# Side-chain replacements in a minibinder against a Paenibacillus protein

A surface that mixes exposed carboxylates with aromatic and aliphatic groups poses a chemical problem for any binder. Covering the nonpolar groups is favorable, but each polar group covered along with them gives up water and needs a new partner. The site considered here, on a copper amine oxidase-like N-terminal domain-containing protein from Paenibacillus, is such a surface, built from helices, strands and loops.

The target sequence is: MKKYSMIAAVAIACLTAFSFAPTGGREYVPVEKTPDLETGYIANVQKQNNQFMLSFDSIEWYEGDQAAAKFTQREGDSGLDAPPDGYYIINDDETLQALPIEDDAEVLMQIYNRTGNIAEADIVWDEHISVEKFIGLINTEDDLDIKSFPYHLTVKDGKIVRIVQQYIP

The starting design, an 85-residue minibinder, is: MSEEKKFRVIVQGEPIVEVSEEELVEYIRDVLKKPKGKSIIIIKNGKAILYINPMGKLKIINEENYEEYKELYEKIEKLLKELKR

The predicted pose of the binder on its target:
Amino acid sequence: MKKYSMIAAVAIACLTAFSFAPTGGREYVPVEKTPDLETGYIANVQKQNNQFMLSFDSIEWYEGDQAAAKFTQREGDSGLDAPPDGYYIINDDETLQALPIEDDAEVLMQIYNRTGNIAEADIVWDEHISVEKFIGLINTEDDLDIKSFPYHLTVKDGKIVRIVQQYIP
Amino acid sequence: MSEEKKFRVIVQGEPIVEVSEEELVEYIRDVLKKPKGKSIIIIKNGKAILYINPMGKLKIINEENYEEYKELYEKIEKLLKELKR
């Protein structure tokens, strides 16, 4: 009974942590879709020819009404008119692509294990970190797997100039 | 054949699959071994009862489904712990 209640509370707490209520300080701001935006799952970051190459699986990411439309179109008779958590991912082609990261690319994170204690990991919307720190986080095994989140990559002249972690509840 | 003892499982972007209650947990295990980025919706009697998001996290759709299918939720949560999800 207590174990079941803890499991239910964890699931509910995750949903409430992503509620639409304002958070202190900063608020969630969806990444604006532009022609130079690539969204994907990061597989790895490796140094090649004095550049850091980011390999990713390109996906389509939808929120709000677009997510509901795509969900109903693709999931048929699910009994739901929208995805339960308000976003929808299309990942039909899992082929990896690779692009170099610009040395001074802007990196915005929402959540990662800041203290080494995963129970203390909290959301801090759009926290700026260095490219070097980001690469270190990606290449470190942690109980909070930050590669499980999608990333929005702004690409200019064939290089990644901006990386934004997409938080999923 | 009665469909009342079967579950419908929607893995994002794949055809709907019907599985028996006895086979359901192992089917979900097989799906969760695949690459990330796909959600799973479990349907019983025309109602969505369980959702596993693209990160592999179990979500309660509403309290009535949670209470009615409590044993299934417990089995799936145990499975997710075994898979380190």
């Amino acid at each position: 009974m207590k174990k079941y209640s803890m499991i239910a509370a964890v699931a509910i707490a995750c949903l409430t942590a992503f509620s639409f209520a304002p958070t202190g300080g900063r608020e969630y701001v969806p990444v604006e879709k532009t022609p130079d935006l690539e969204t994907g799952y990061i597989a790895n970051v490796q140094k090649q020819n004095n550049q850091f190459m980011l390999s990713f699986d390109s996906i389509e990411w939808y929120e709000g009404d677009q997510a509901a439309a795509k969900f109903t179109q693709r999931e048929g008779d699910s009994g739901l008119d929208a995805p339960p958590d308000g976003y929808y991912i299309i990942n039909d082609d899992e082929t990896l692509q690779a692009l170099p990261i610009e040395d001074d690319a802007e990196v915005l994170m929402q959540i990662y294990n800041r203290t080494g204690n995963i129970a203390e990991a909290d959301i801090v919307w759009d926290e700026h970190i260095s490219v070097e720190k980001f690469i270190g986080l990606i290449n470190t095994e942690d109980d909070l797997d930050i590669k499980s989140f999608p990333y929005h990559l702004t690409v200019k002249d064939g290089k990644i100039v901006r990386i934004v972690q997409q938080y999923i509840p | 054949m009665s469909e009342e003892k079967k579950f419908r499982v929607i893995v994002q972007g794949e055809p709907i699959v019907e599985v028996s209650e006895e086979e359901l947990v192992e089917y979900i295990r097989d799906v969760l071994k695949k690459p990330k980025g796909k959600s799973i919706i479990i349907i019983k009697n025309g109602k969505a009862i369980l959702y596993i998001n693209p990160m592999g996290k179990l979500k309660i759709i509403n309290e009535e489904n949670y209470e009615e299918y409590k044993e299934l939720y417990e089995k799936i949560e145990k499975l997710l712990k075994e898979l380190k999800r």

All structures are modeled, and every effect on binding is a computed estimate that no experiment has tested. Each mutant carries one replacement in the binder and is compared with the running best, which at first is the starting design.

## 1. Pro35Glu

The predicted binding outlook for Pro35Glu is neutral. The binder's loop proline rests against target Glu94, whereas the glutamate finds no lasting partner. The proline contact therefore seems to contribute little, and the starting design remains the running best.

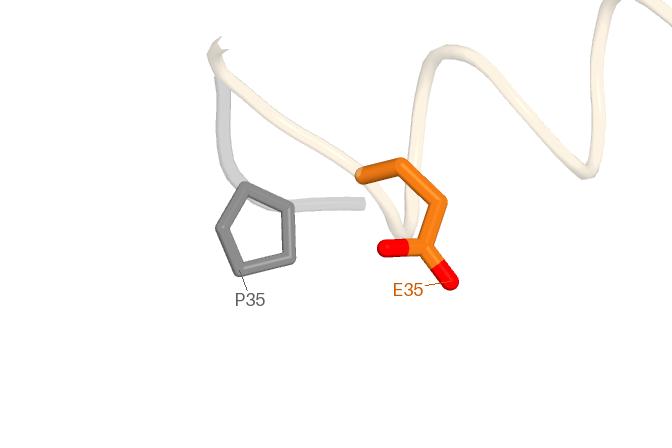
Pro35Glu, with the old binder laid onto the new pose, the old side chain gray and the new one orange; target residues, blue in these close-ups, are too distant to appear here. These views use one predicted model apiece and draw its polar contacts as dashes; the discussion ignores those that don't recur across predictions.

## 2. Arg8Leu

With Arg8Leu, the binder is predicted to bind the target as before. Arg8, on the binder's first strand, only grazes target Asp77, and leucine makes no persistent contact. The arginine is probably too peripheral for its charge to matter much. The replacement is not kept.

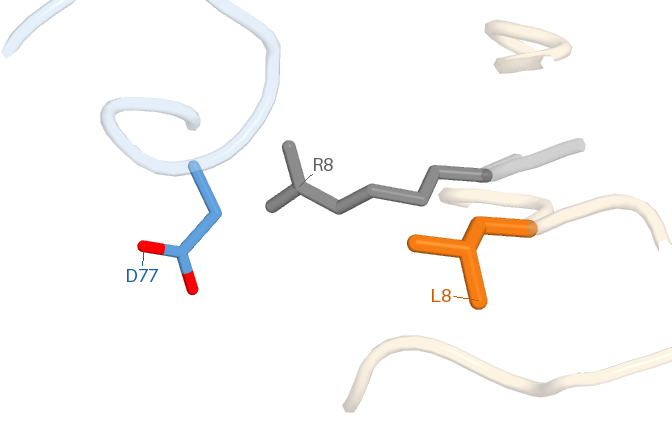
Arg8Leu, shown with target Asp77.

## 3. Ala48Tyr

Checked in silico, Ala48Tyr looks like a downgrade. Alanine on the binder's fourth strand sits against target Leu80. Tyrosine reaches both Leu80 and Pro84, but the pose shifts, and binder Lys59 loses its hydrogen bond to the backbone of target Pro169. The ring may need more room than the original arrangement allows, and Ala48 stays.

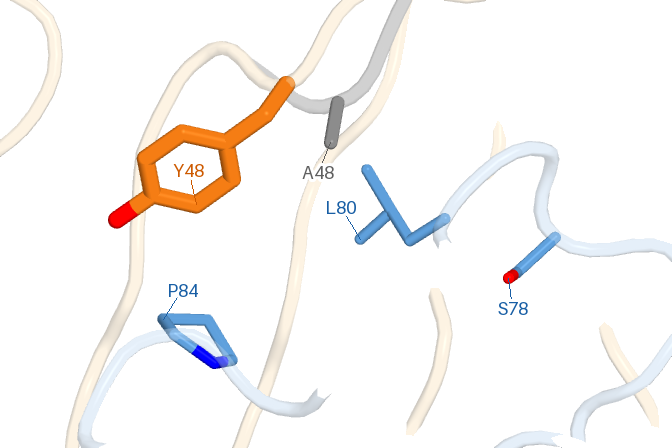
Ala48Tyr, shown with target Ser78, Leu80 and Pro84.

## 4. Met55Leu

If Met55Leu is introduced, the predicted verdict for binding is no change. Both side chains reach from a binder loop to target Ser148, Phe149 and Ile168. This largely nonpolar patch appears to accept a branched aliphatic group as readily as a flexible thioether. With no advantage to leucine, methionine is retained.

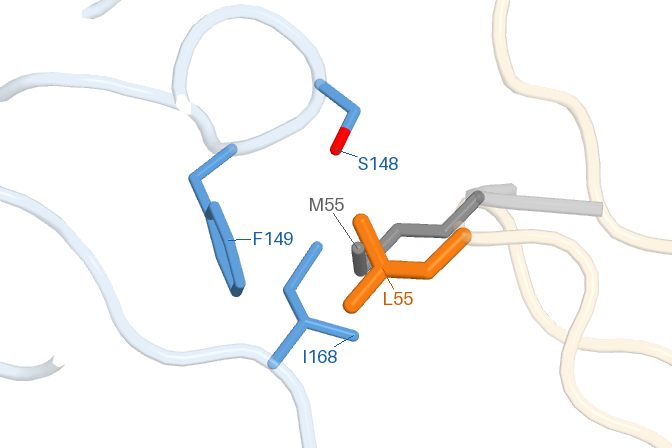
Met55Leu, shown with target Ser148, Phe149 and Ile168.

## 5. Pro35Lys

Predicted binding holds with Pro35Lys. Lysine could in principle pair with target Glu94, but it gives up the proline's contact there without forming a stable one of its own. Since neither charge makes a difference, this loop position probably lies at the margin of the interface. The running best is unchanged.

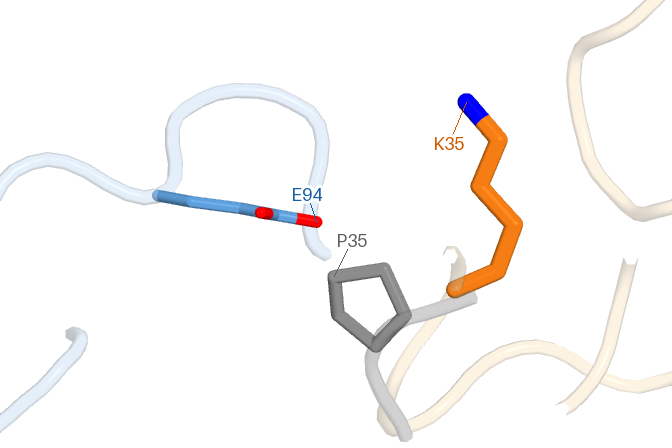
Pro35Lys, shown with target Glu94.

## 6. Lys38His

Assuming the binder acquires Lys38His, the complex is expected to be less stable. The loop lysine has no regular target partner, and histidine only brushes target Glu94. The pose moves, and several contacts elsewhere are exchanged, with binder Gln12 slipping from target Tyr88 to Ile89. Removing a positive charge near an acidic surface may play a part, but the local contacts do not explain the loss. Lys38 stays.

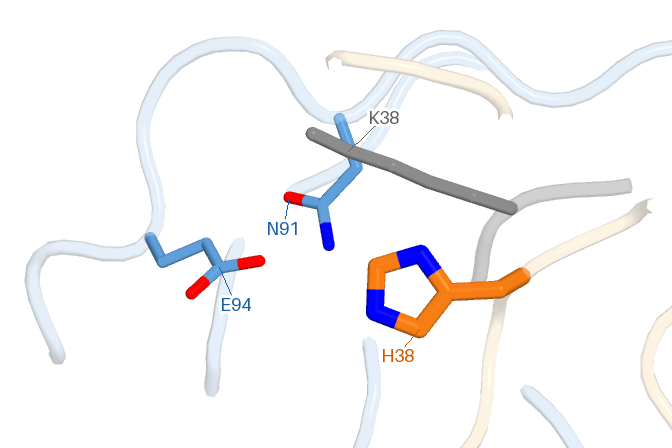
Lys38His, shown with target Asn91 and Glu94.

## 7. Gly37Met

For Gly37Met, the computed binding outlook is neutral. The binder's loop glycine lies just within reach of target Tyr41 and Ile89, yet methionine settles on neither. Neighboring binder Lys36 gains a salt bridge to target Asp57, while binder Lys59 loses its hydrogen bond to the target backbone. These changes may offset each other, and the mutant is set aside.

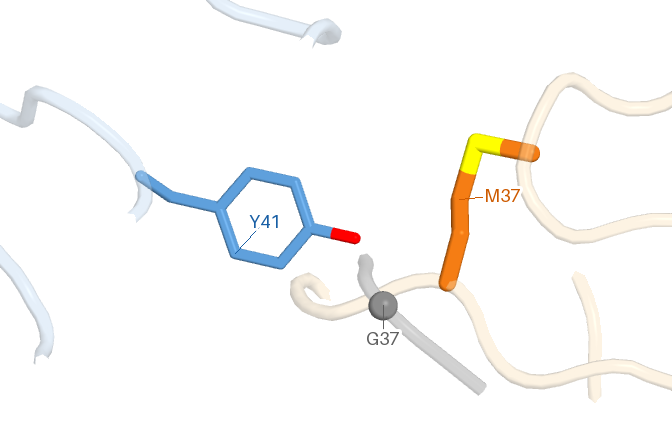
Gly37Met, shown with target Tyr41.

## 8. Gln12Glu

Carrying Gln12Glu, the binder is expected to bind about as readily as before. Glutamine, in the loop after the binder's first strand, lies against target Tyr88 and hydrogen-bonds to the backbone of Ile89. Glutamate spreads along target Tyr88 to Asn91 and bonds to the Asn91 backbone instead, but its charge comes close to target Asp92. Repulsion plausibly cancels the benefit of the wider contact, and the replacement is not adopted.

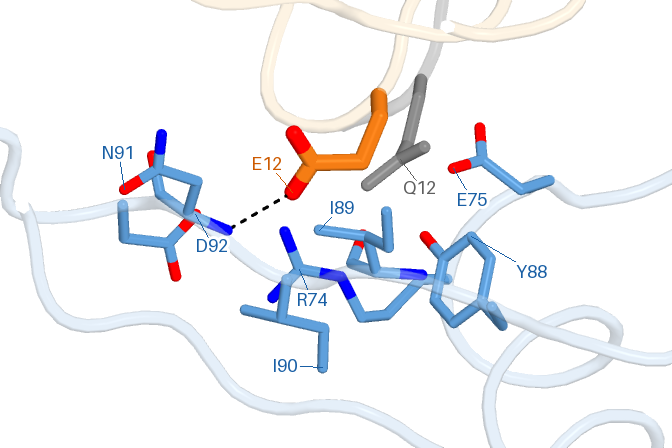
Gln12Glu, shown with target Arg74, Glu75 and the stretch from Tyr88 to Asp92.

## 9. Ala48Gln

In silico, Ala48Gln appears to be a downgrade for the binder. Alanine's packing against target Leu80 gives way to glancing contacts with Leu80 and Pro84, and the pose shifts again. An aromatic ring and a flexible amide both fare worse here, which suggests that size is their shared problem. Alanine is kept.

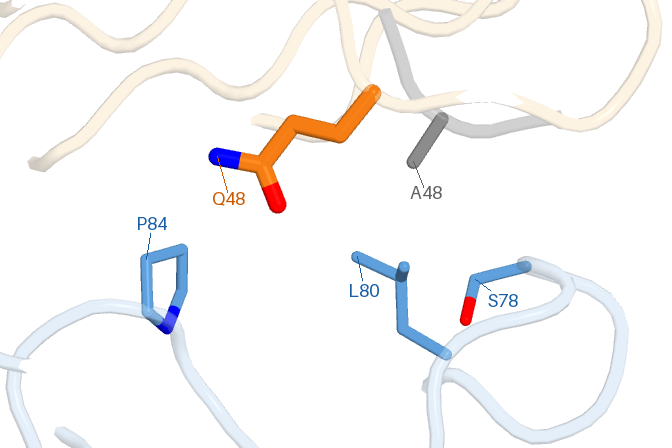
Ala48Gln, shown with target Ser78, Leu80 and Pro84.

## 10. Ile41Val

Should Ile41Val be introduced, no change in binding is predicted. Isoleucine on the binder's third strand covers target Phe71 and Leu80, and valine keeps both contacts while also touching Ser78. A branched nonpolar side chain seems sufficient, with or without the extra carbon. The running best keeps Ile41.

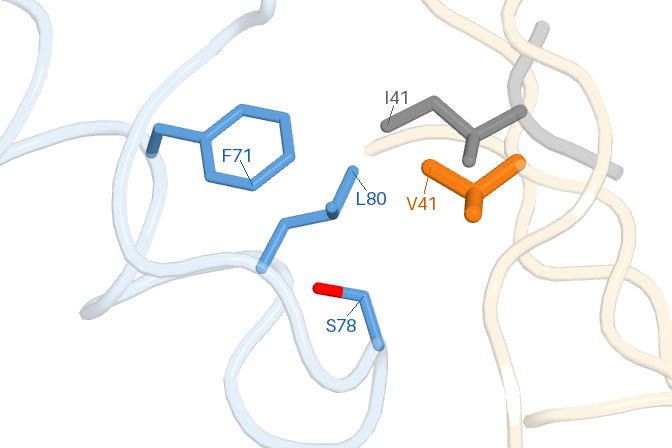
Ile41Val, shown with target Phe71, Ser78 and Leu80.

## 11. Tyr51Met

Modeled binding holds with Tyr51Met. Tyrosine on the binder's fourth strand lies over target Pro84 and Asp85 and hydrogen-bonds to the latter. Methionine preserves the packing without that bond, while the pose shifts and binder Lys38 gains a salt bridge to target Glu94. The hydrogen bond may be dispensable, or the new contacts may compensate for it. The mutant is not carried forward.

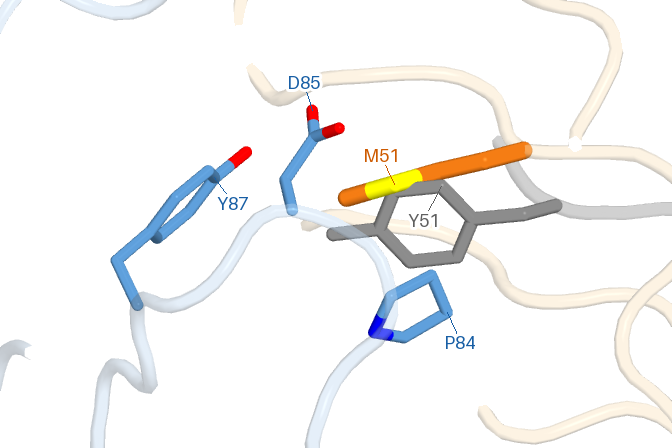
Tyr51Met, shown with target Pro84, Asp85 and Tyr87.

## 12. Ile10Lys

Once the binder acquires Ile10Lys, the complex is predicted to be more stable. Isoleucine on the binder's first strand presents only hydrocarbon to Glu75 and Ser78 of a target helix. Lysine lies along target Glu75 and Asp77 and forms salt bridges with both. The gain probably arises because its methylene groups still provide packing while its amine complements the acids. This mutant becomes the running best.

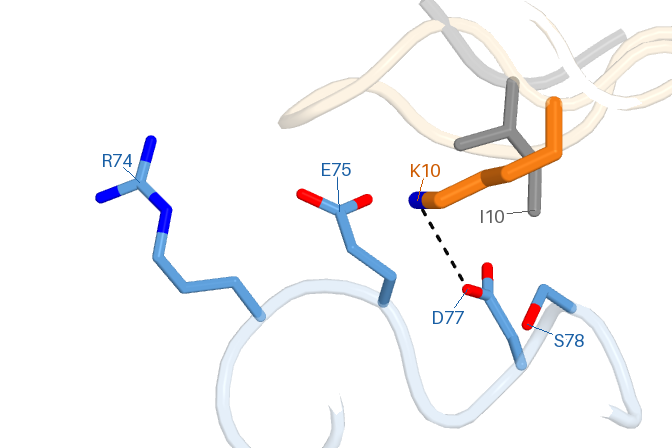
Ile10Lys, shown with target Arg74, Glu75, Asp77 and Ser78.

## 13. Gly13Ser

The predicted outlook for binding with Gly13Ser is positive. The binder's loop glycine already makes a backbone hydrogen bond to target Glu75. Serine keeps it and adds side-chain hydrogen bonds to target Arg74 and Glu75, while binder Lys10 also comes to rest on target Ser78. A hydroxyl can both donate and accept, which likely suits these oppositely charged neighbors. The running best is now Ile10Lys/Gly13Ser.

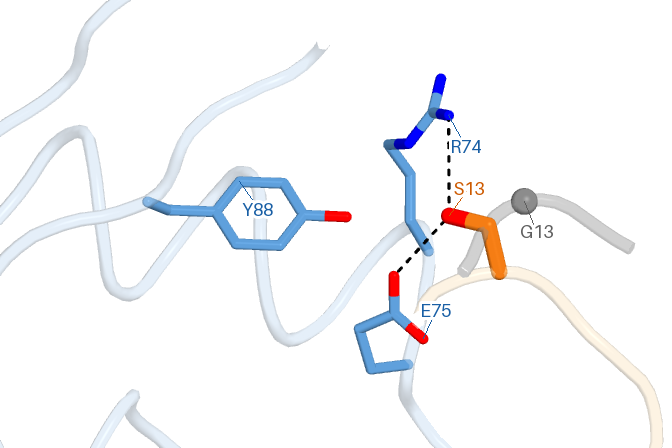
Gly13Ser, shown with target Arg74, Glu75 and Tyr88.

## 14. Lys10Ala

With Lys10Ala, the binder is predicted to bind the target less readily. Lysine packs against target Glu75, Asp77 and Ser78 and pairs with both acids, whereas alanine is too short to hold any of these contacts. Charge and reach are lost together, but the earlier advantage of lysine over isoleucine suggests that the charge matters. Lys10 is retained.

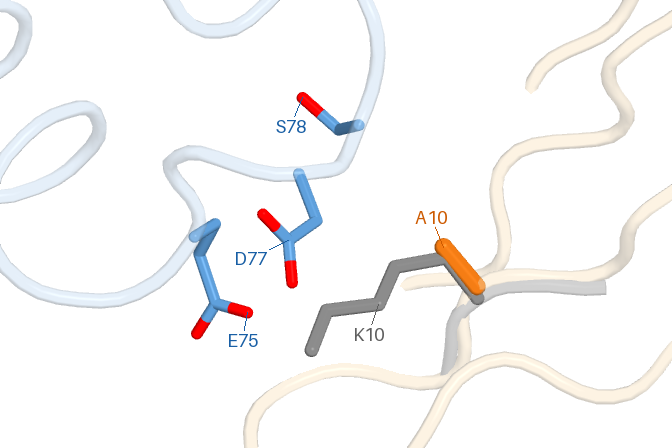
Lys10Ala, shown with target Glu75, Asp77 and Ser78.

## 15. Ile61Val

Assessed in silico, Ile61Val looks to make little difference. In the running best, this binder loop residue packs against target Leu80, and the shorter valine only skims it. The contact is probably a minor one, perhaps because binder Ile41 and Ala48 also lie near that leucine. Isoleucine stays.

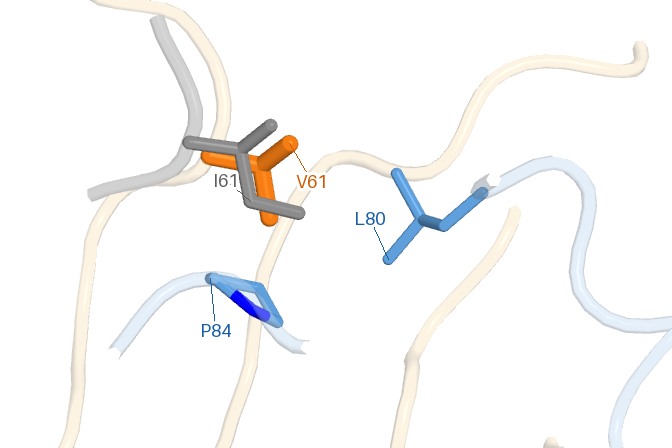
Ile61Val, shown with target Leu80 and Pro84.

## 16. Gln12Tyr

If Gln12Tyr is introduced, the predicted verdict is an improvement in binding. Glutamine's contacts with target Tyr88 and the Ile89 backbone give way to a broader set. Tyrosine packs against target Ile90 and Asn91 and hydrogen-bonds to Arg74, Asp92 and the backbone of Asn91 and Asp92. Unlike glutamate, it reaches this region without a negative charge, so Asp92 can plausibly serve as a partner.

The gain comes even though binder Lys10 loses its salt bridge to target Glu75 and binder Ser13 loses its side-chain hydrogen bond to the same residue. This mutant becomes the running best.

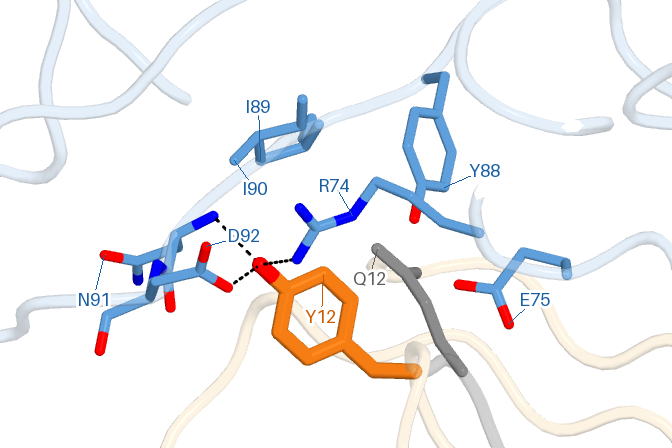
Gln12Tyr, shown with target Arg74, Glu75 and the stretch from Tyr88 to Asp92.

## The resulting design

The best design overall is Ile10Lys/Gln12Tyr/Gly13Ser. It is predicted to bind far better than the starting design, and its interface is modeled with confidence.

Its sequence is: MSEEKKFRVKVYSEPIVEVSEEELVEYIRDVLKKPKGKSIIIIKNGKAILYINPMGKLKIINEENYEEYKELYEKIEKLLKELKR

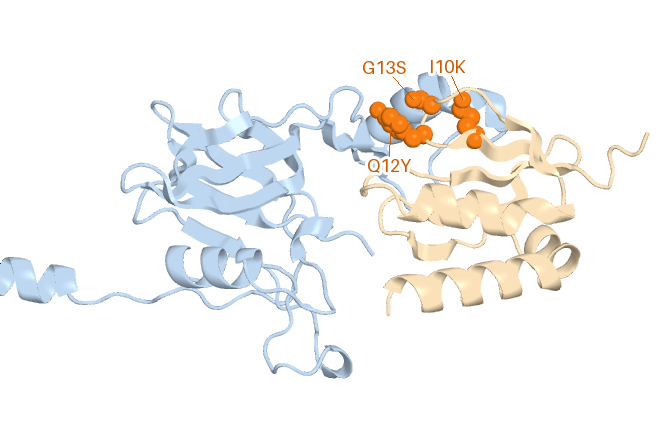
The final complex, with the target in pale blue, the binder in pale orange and the side chains that differ from the start as orange spheres.

## What the target asks of a binder

The predictions favor polar complementarity around target Arg74, Glu75, Asp77 and Asp92, where all the improvements arise. Binder position 10 does best with a long, positively charged side chain, which in the final model pairs with target Asp77. Position 12 favors a neutral aromatic with a hydroxyl, able to pack on target Ile90 and Asn91 while bonding to Arg74 and Asp92. Position 13 favors a small hydroxyl side chain beside target Arg74.

The rest of the modeled interface rests largely on nonpolar packing. Binder Ile41, Ile43, Ala48 and Ile61 together cover target Phe71, Ser78 and Leu80. Binder Tyr51 meets target Pro84, Pro54 meets Tyr87 and Ile89, and Met55 meets Ser148, Phe149 and Ile168. Binder Asn53 adds hydrogen bonds to target Asp85, Tyr87 and the Pro169 backbone, although it is never varied. The nonpolar alternatives tried at positions 41, 51, 55 and 61 are tolerated without predicted gain.

The predictions argue against enlarging Ala48, shortening Lys10 to alanine or exchanging Lys38 for histidine. They show no benefit from placing an acid near target Asp92, or from the replacements tried at the peripheral binder positions 8, 35 and 37.